# An antibody interface on a DUF4252 domain protein

This site poses a problem of mixed charge. Acidic and basic side chains lie close together among strands, loops and short stretches of helix, so a binder has to complement one charge without clashing with its neighbour, while also making up for the water it strips from a polar surface. The target is a DUF4252 domain-containing protein from unclassified Prevotellaceae, possibly just one domain of it, and the binder is an antibody Fv. None of these binders has been made or assayed; all structures and binding effects are computed.

Target sequence: MKRLVILLAFTACQLFAMAQKELHIGPLFEGKIVPHDQMVETRVRGRSLSKYGLTYFHSLRFEPSGKEEKTLKKLLKEDMAERASQEYKCYIDDEKDLYQVFMQLPAVNGKNRMLCYKQHYDRVLVIYMEGPGASFNTLEKMSNK

Starting Fv: VH: EVQLVESGGGLIQPGGSLRLSCAASGLTLSEYTMSWVRQAPGKGLEWVSVINKKGKTLYADSVKGRFTISRDNSKNTLYLQMNSLRAEDTAVYYCAREQLLDSSWGQGTLVTVSS VL: DIQMTQSPSSLSASVGDRVTITCQASQDISFFLNWYQQKPGKAPKLLIYDASKLATGVPSRFSGSGSGTDFTFTISSLQPEDIATYYCQQRDTRPYTFGQGTRLEIK

The predicted pose of the binder on its target:
């Protein structure tokens, strides 16, 4: 199975530095695509994250309906289309029923910002994180938990 | 309200075939991953088979090649076709919607394989 | 497949007692473990997900803990309606296998 790997280079000028609510997939974090009571949500802020180089971590884990999944993937594709090819990585492994997208968002105040969407079977994990140490490597480690 | 109702259980001789049905109301089956779980009399729960939203299937080794999970979206019904039945297949068969926070299970239907 | 081993296979306890059931996985499953209650003649009911989180509507006397390979399910003060068989299930890797069950009886 071959994965599509796209190298990082960031060239955003006026593109949109995101709090989650300015991403197309942002409404997911507000419970507007999958209801909050169907998701396991973890928010962490502060010094417990410093060993990872992070200042904020927000994850959502859920098993979406077919309609919810279709909506999420459509919005995710729109978010990717707004990024240069080196600002995201997409991994697909049909044999393992695995679909992963990692995205780098424009930095804000020296904080890198990263988003992950990982689906394995029905389980979807979405991670948003910020911090000077936020990177594809950090995001990949967090997404494998 | 979600309801799952199994039917099609009964007494069958070894080597026989039987098709179980699971009629769903309050949900659209094609929107969810659905599974069959069985429980032999006096024994524990055993996962049997699963069909995901895209129709991809997986089977327990003990039933692989003999059982086929399927669904008919127009009838909103899940099926388990059981061929070459053996005494160890004797169990109550439950259908279930697989979700992290959901405990939607049917009432079960008894399959007895005996000469 | 991941093997799930429960202990004890059965136990008897009095109303008000603290009851503890353990579940061991044959490999690391992180926290992806559910606990179910099955009353006679009924389908299983989800009590605990993610090793420690209560499902909606489940009384607070039920709790779970653990991660990795060793997990514990606790009823803090046993009630008469808690007569059931209890199962763990791992949801880390398909197939999502169950423990063999623990039958709980009231003295």
């Amino acid at each position: 199975m071959k994965r599509l790997v796209i190298l990082l280079a960031f060239t955003a000028c006026q593109l949109f530095a995101m709090a989650q609510k300015e991403l197309h997939i942002g409404p997911l974090f507000e419970g507007k695509i999958v209801p909050h009571d169907q998701m396991v949500e973890t928010r962490v802020r502060g010094r417990s994250l410093s060993k990872y180089g992070l200042t904020y971590f927000h994850s959502l884990r859920f098993e979406p309906s077919g309609k919810e999944e279709k909506t999420l993937k459509k919005l995710l594709k729109e978010d990717m289309a707004e990024r240069a090819s080196q600002e995201y990585k997409c991994y697909i492994d049909d044999e393992k029923d695995l679909y992963q997208v990692f995205m780098q968002l424009p930095a804000v105040n020296g904080k890198n910002r990263m988003l992950c969407y990982k689906q394995h079977y029905d389980r979807v994990l979405v991670i948003y994180m910020e911090g000077p140490g936020a990177s594809f490597n950090t995001l990949e480690k967090m997404s494998n938990k | 309200e979600v309801q799952l109702v199994e039917s099609g259980g009964g007494l069958i001789q070894p080597g026989g075939s039987l098709r179980l049905s699971c009629a769903a109301s309050g949900l659209t089956l094609s929107e969810y991953t659905m599974s069959w779980v069985r429980q032999a009399p006096g024994k524990g729960l055993e996962w049997v088979s699963v069909i995901n939203k895209k129709g991809k299937t997986l089977y327990a080794d003990s039933v692989k090649g003999r059982f086929t999970i399927s669904r008919d979206n127009s009838k909103n019904t899940l099926y388990l076709q059981m061929n070459s039945l053996r005494a160890e297949d004797t169990a109550v068969y439950y259908c279930a919607r697989e979700q992290l926070l959901d405990s939607s299970w049917g009432q079960g239907t008894l399959v007895t394989v005996s000469s | 497949d991941i093997q799930m081993t429960q202990s004890p296979s059965s136990l008897s306890a009095s109303v008000g007692d603290r009851v503890t059931i353990t579940c061991q996985a044959s490999q690391d499953i992180s926290f992806f473990l559910n606990w179910y209650q099955q009353k006679p003649g009924k389908a299983p009911k989800l009590l605990i997900y993610d090793a420690s989180k209560l499902a909606t509507g489940v009384p607070s006397r039920f709790s779970g803990s653990g991660s990795g390979t060793d997990f514990t399910f606790t009823i803090s003060s046993l009630q008469p309606e808690d007569i059931a068989t209890y199962y763990c299930q791992q949801r880390d890797t398909r197939p999502y296998t169950f423990g063999q069950g623990t039958r709980l009886e009231i003295k």

Binder residues carry the prefix VH or VL and are numbered sequentially along each chain, not by an antibody scheme. Residues without a prefix belong to the target. Each step puts a mutation into the parent, meaning the best design so far, and compares the two.

## The VL framework and CDR-L1

Step 1, the framework mutation VL Y49R, is expected to hurt. The tyrosine only grazes V40, and the arginine finds no lasting partner. New packing appears elsewhere, from VH V50 and VH N52 against Y121 and from VH K53 against G66, without making up the difference. A charge may be a poor match for the nonpolar V40, though the contacts alone do not account for the loss.

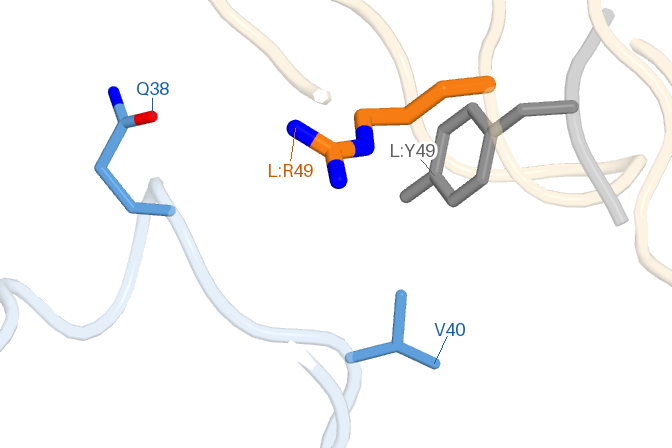
VL Y49R beside Q38 and V40, with the old side chain in gray, the new one in orange and target residues in blue. Throughout, dashed lines are the polar contacts of just the one model drawn; some don't hold up in repeat predictions, and the text doesn't count them.

With VL F32P in step 2, predicted binding is reduced. In the parent, this CDR-L1 phenylalanine lies against R61, R123 and K145, and an aromatic face is a good partner for such long, positively charged side chains. The proline variant cannot be placed reliably on the target. Proline removes that face and constrains the loop backbone, and either change could be responsible.

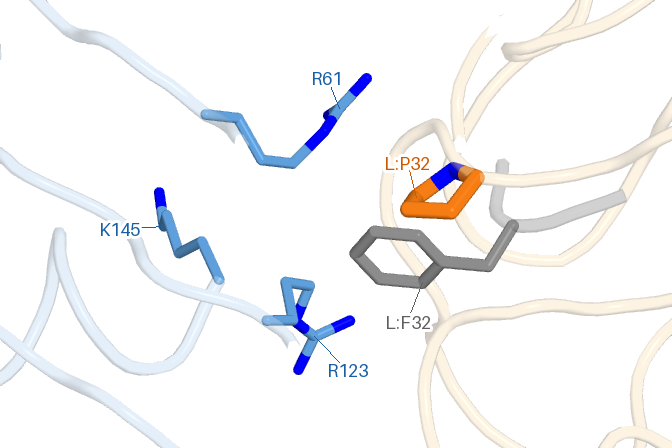
VL F32P with target residues R61, R123 and K145.

## Charged positions in CDR-H2 and CDR-L2

Step 3 makes VH K53D, and the modelled interface deteriorates sharply. The CDR-H2 lysine forms salt bridges with E69 and D122 and a hydrogen bond to the backbone of P64. With aspartate, the model settles on no trustworthy binding arrangement. The likely cause is that a short, negative side chain cannot donate that hydrogen bond and would repel the acids that the lysine bridges.

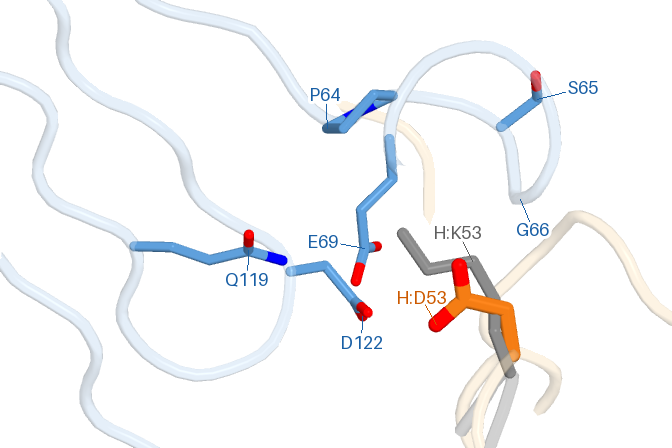
VH K53D, laid onto the earlier design's pose, with P64, S65, G66, E69, Q119 and D122.

VL D50K, in step 4, is much less likely to bind, by the model. The parent's CDR-L2 aspartate makes a salt bridge with R61, whereas the lysine variant has no dependable pose. The reversal trades an attraction for a probable repulsion, and this step alone cannot say which matters more.

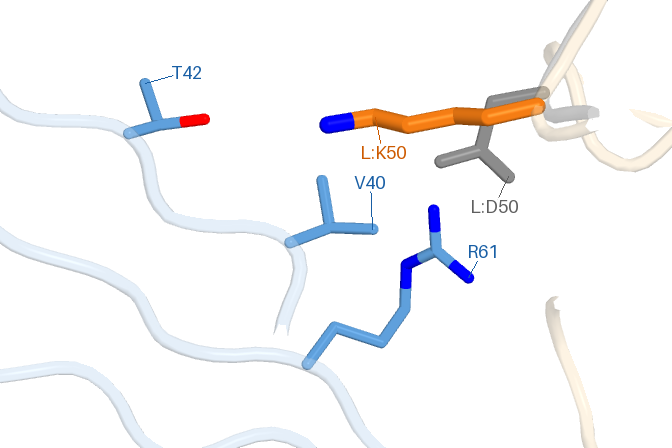
VL D50K, laid onto the earlier design's pose, with V40, T42 and R61.

Step 5 tries VL D50G, which also scores far below the parent. Again the position of the Fv on the target becomes uncertain. Glycine brings no charge to repel R61, so the simplest reading of both mutations is that losing the aspartate and its salt bridge is costly in itself.

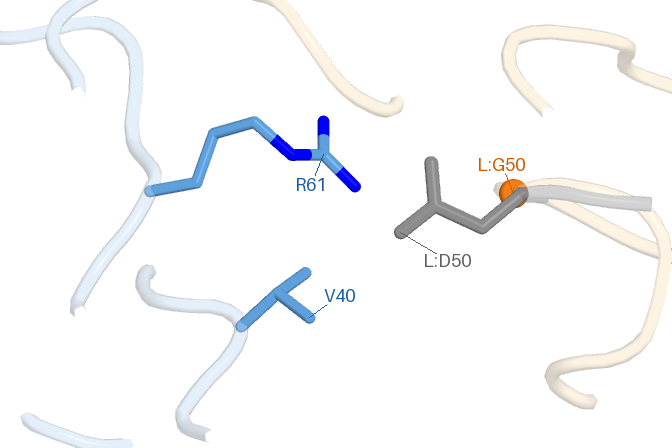
VL D50G, laid onto the earlier design's pose, with V40 and R61.

## CDR-L3 and the surface around Y121

In step 6, VL Y96I is expected to hurt badly. The tyrosine makes only glancing contact with Y121 and R123, yet the isoleucine variant yields no reliable complex. Such light contacts do not explain so large an effect. The branched side chain may fit poorly at the base of CDR-L3, near where VH and VL meet.

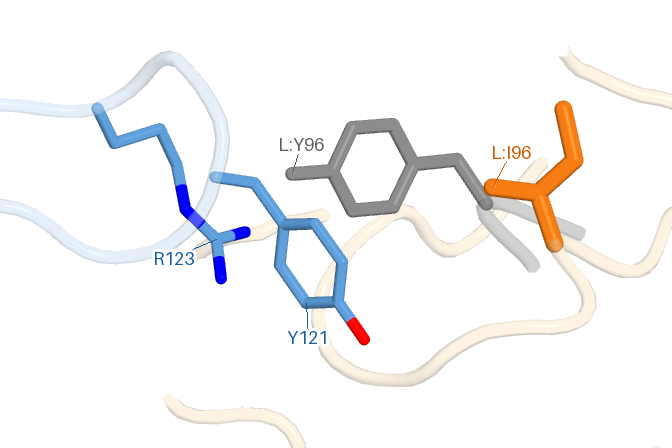
VL Y96I with target residues Y121 and R123.

Predicted binding is reduced by VL R91P in step 7. The arginine makes a salt bridge with E63 through its side chain and a hydrogen bond to R123 through its backbone. Proline keeps the backbone bond but gives up the salt bridge, while VH L101 picks up packing against V40. The lost charge pair is the likeliest cost, although proline may also strain the loop.

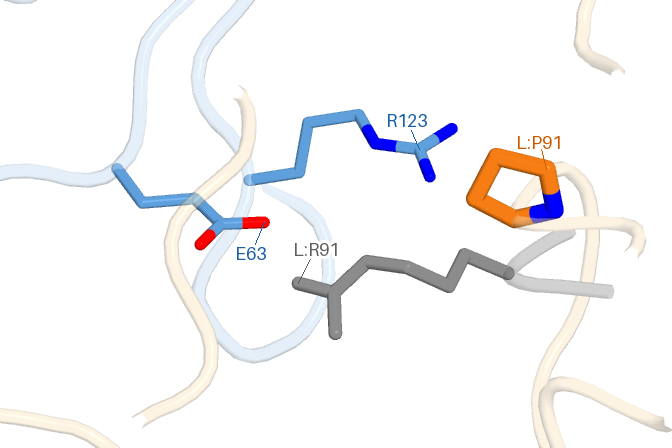
VL R91P with target residues E63 and R123.

Step 8 introduces VL T93D, and the modelled interface improves. The threonine has no stable contact with the target, while the aspartate forms a hydrogen bond with Y121, a natural role for a carboxylate beside a tyrosine. VL F31 also begins to pack against R61. The hydrogen bonds from VH K56 to the D94 backbone and from the VL D92 backbone to R123 drop out, but the gains appear to outweigh them. The variant carrying VL D93 becomes the parent.

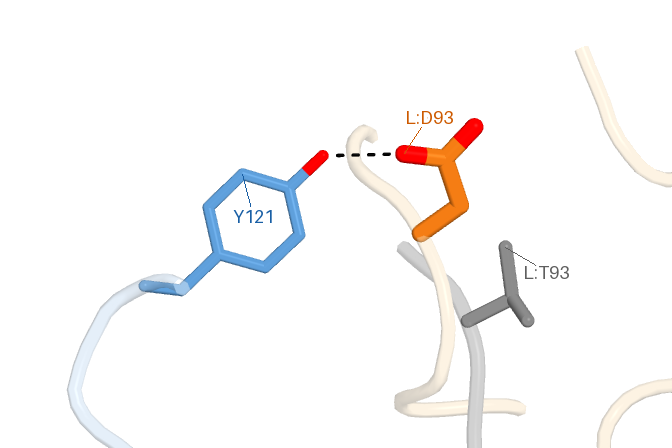
VL T93D with target residue Y121.

## CDR-H3, CDR-L1 and CDR-H1

VH L101K, in step 9, is expected to help. The CDR-H3 leucine simply rests against Q38, whereas the lysine packs on M39 and hydrogen-bonds to the backbones of D37 and M39. Lysine seems to suit this spot because its hydrocarbon stem can still pack while its amino group reaches exposed carbonyl oxygens. A hydrogen bond from VH Q99 to the E63 backbone is lost. VH K101 is carried forward alongside VL D93.

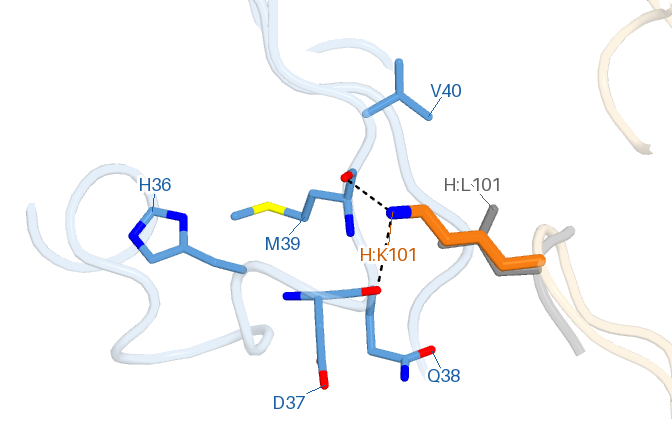
VH L101K with H36, D37, Q38, M39 and V40.

Step 10 makes VL S30N, and predicted binding is essentially unchanged. The CDR-L1 serine has no regular partner, and the asparagine merely brushes K145, apparently too little to matter. The parent keeps its serine.

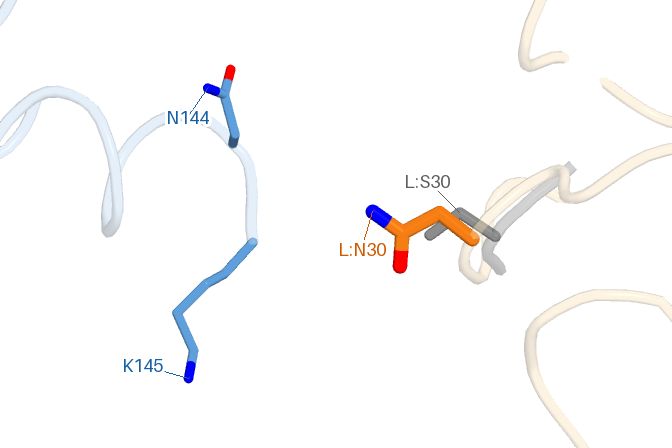
VL S30N with target residues N144 and K145.

With VH K101P in step 11, the design is far less likely to bind, by the model. The lysine's hydrogen bonds to D37 and M39 give way to a complex whose arrangement is uncertain. Proline has no donor to offer those backbone carbonyls, and its ring may also distort CDR-H3, where the neighbouring VH L100 contacts E63.

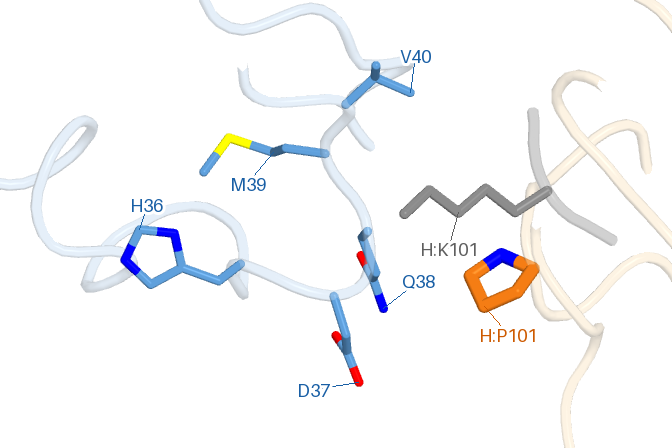
VH K101P with H36, D37, Q38, M39 and V40.

VH E31D, in step 12, scores level with the parent and is not adopted. The CDR-H1 glutamate packs on G66 and K67, hydrogen-bonds to the backbone of each, and makes a main-chain to main-chain bond with G66. Aspartate keeps that main-chain bond and the bond to K67, and its packing shifts to S65 and K67. Side-chain length seems to matter little here.

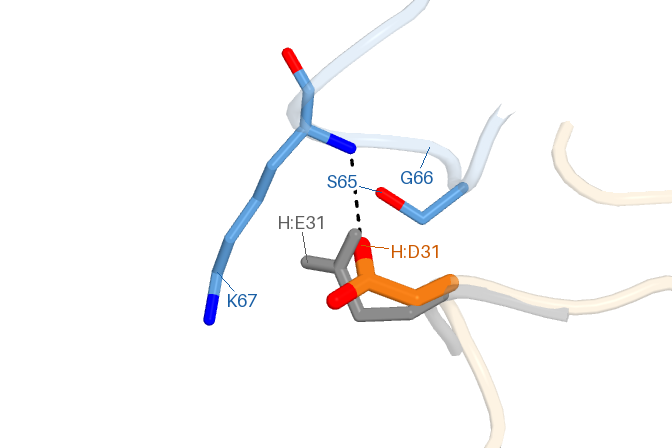
VH E31D with target residues S65, G66 and K67.

In step 13, VH K101F makes the modelled interface deteriorate. Phenylalanine spreads across Q38, M39 and V40, but it cannot replace the lysine's hydrogen bonds to the D37 and M39 backbones. Together with the leucine and proline results, this suggests that the patch rewards a hydrogen-bond donor more than extra nonpolar surface.

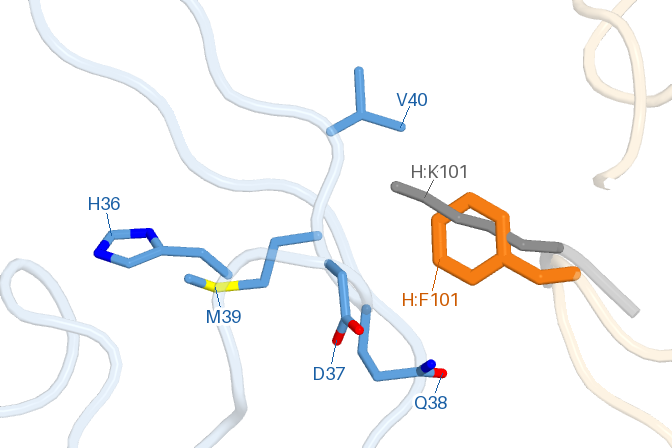
VH K101F with H36, D37, Q38, M39 and V40.

Predicted binding is improved by VL S30R in step 14. Where serine makes no sustained contact, the arginine sits close to R123, a pairing of like charges that would ordinarily count against it. VL F32 gains packing against R61 relative to the parent, so the benefit may come indirectly from the way CDR-L1 settles, but the arginine's own contacts do not explain it. VL R30 joins VL D93 and VH K101 in the new parent.

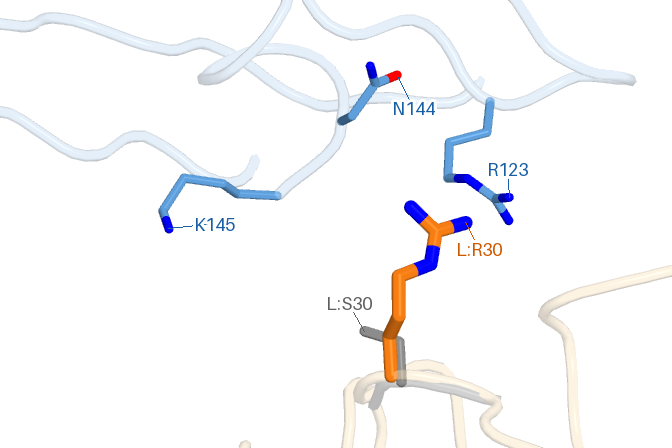
VL S30R with target residues R123, N144 and K145.

Step 15, VH E31Q, is expected neither to help nor to hurt, and the glutamate stays. Glutamine preserves the hydrogen bonds to G66 and K67 and the packing on G66, losing only the packing on K67. Since both shortening the side chain and neutralizing it are tolerated, this position probably works mainly through the backbone contact that all three residues share.

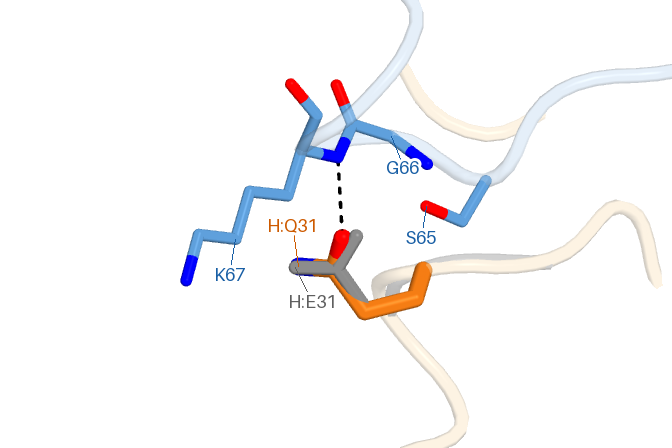
VH E31Q with target residues S65, G66 and K67.

VL R30T, in step 16, scores below the parent. Threonine removes the like-charge approach to R123 but establishes no contact of its own. This agrees with the serine and asparagine results: the model prefers arginine here to the small polar residues tried, for reasons the contacts leave open. VL R30 is retained.

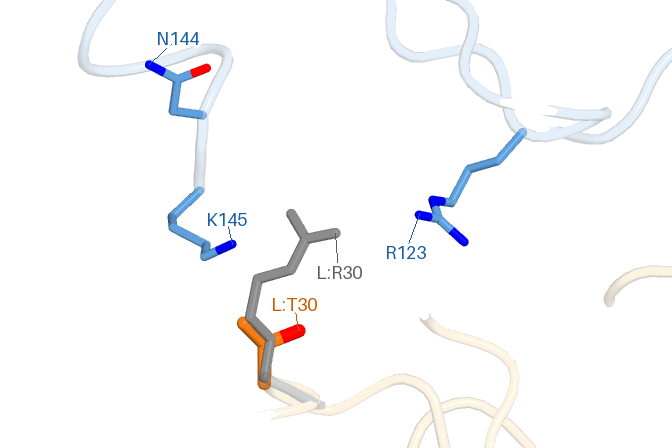
VL R30T with target residues R123, N144 and K145.

## The base of CDR-L3

Step 17 makes VL Y96S, which leaves predicted binding about where it was. Serine gives up the tyrosine's faint contacts with Y121 and R123. Elsewhere, VH K56 gains a salt bridge with D97 and a hydrogen bond to the E95 backbone, and VH E98 is no longer close to the like-charged D122. These shifts may offset a loss, or the ring may contribute little. The large penalty in step 6 could therefore be specific to isoleucine, although the two steps have different parents. The tyrosine stays.

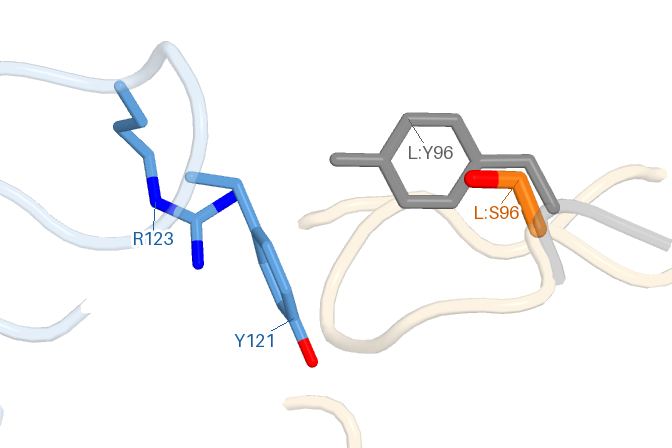
VL Y96S with target residues Y121 and R123.

## The assembled interface

The best design is the parent established in step 14, carrying VL T93D, VH L101K and VL S30R. By the model, it is far more likely to bind than the starting Fv, and its interface is predicted with confidence.

Best design: VH: EVQLVESGGGLIQPGGSLRLSCAASGLTLSEYTMSWVRQAPGKGLEWVSVINKKGKTLYADSVKGRFTISRDNSKNTLYLQMNSLRAEDTAVYYCAREQLKDSSWGQGTLVTVSS VL: DIQMTQSPSSLSASVGDRVTITCQASQDIRFFLNWYQQKPGKAPKLLIYDASKLATGVPSRFSGSGSGTDFTFTISSLQPEDIATYYCQQRDDRPYTFGQGTRLEIK

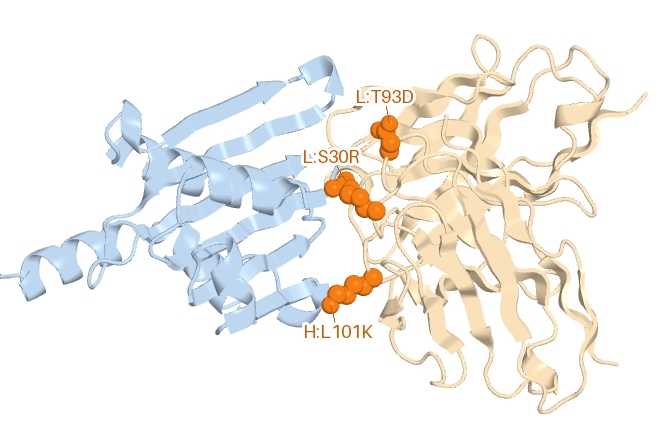
The whole final complex, with the target in pale blue, the binder in pale orange and the side chains that differ from the start as orange spheres.

The predictions favor matched charges at the core of this interface: a long, basic side chain at VH 53 for E69 and D122, an acid at VL 50 for R61, and an arginine at VL 91 for E63. They also favor keeping the aromatic ring of VL F32 against R61 and R123. VH T33 and VL R94 engage D122, and VH L100 packs on F62 and E63, but these positions are not varied here.

Around that core, the model prefers added hydrogen bonds, from aspartate at VL 93 to Y121 and from lysine at VH 101 to the D37 and M39 backbones. It prefers arginine at VL 30 too, without a clear structural reason. VH 31 accepts glutamate, aspartate or glutamine, each holding the main-chain bond to G66, and VL 96 accepts tyrosine or serine.

The predictions argue against reversing the charge at VH 53 or VL 50, removing the VL 50 side chain, and exchanging VH K101 for a nonpolar residue. They also disfavor proline at VL 32, VL 91 and VH 101, arginine at VL 49, and isoleucine at VL 96.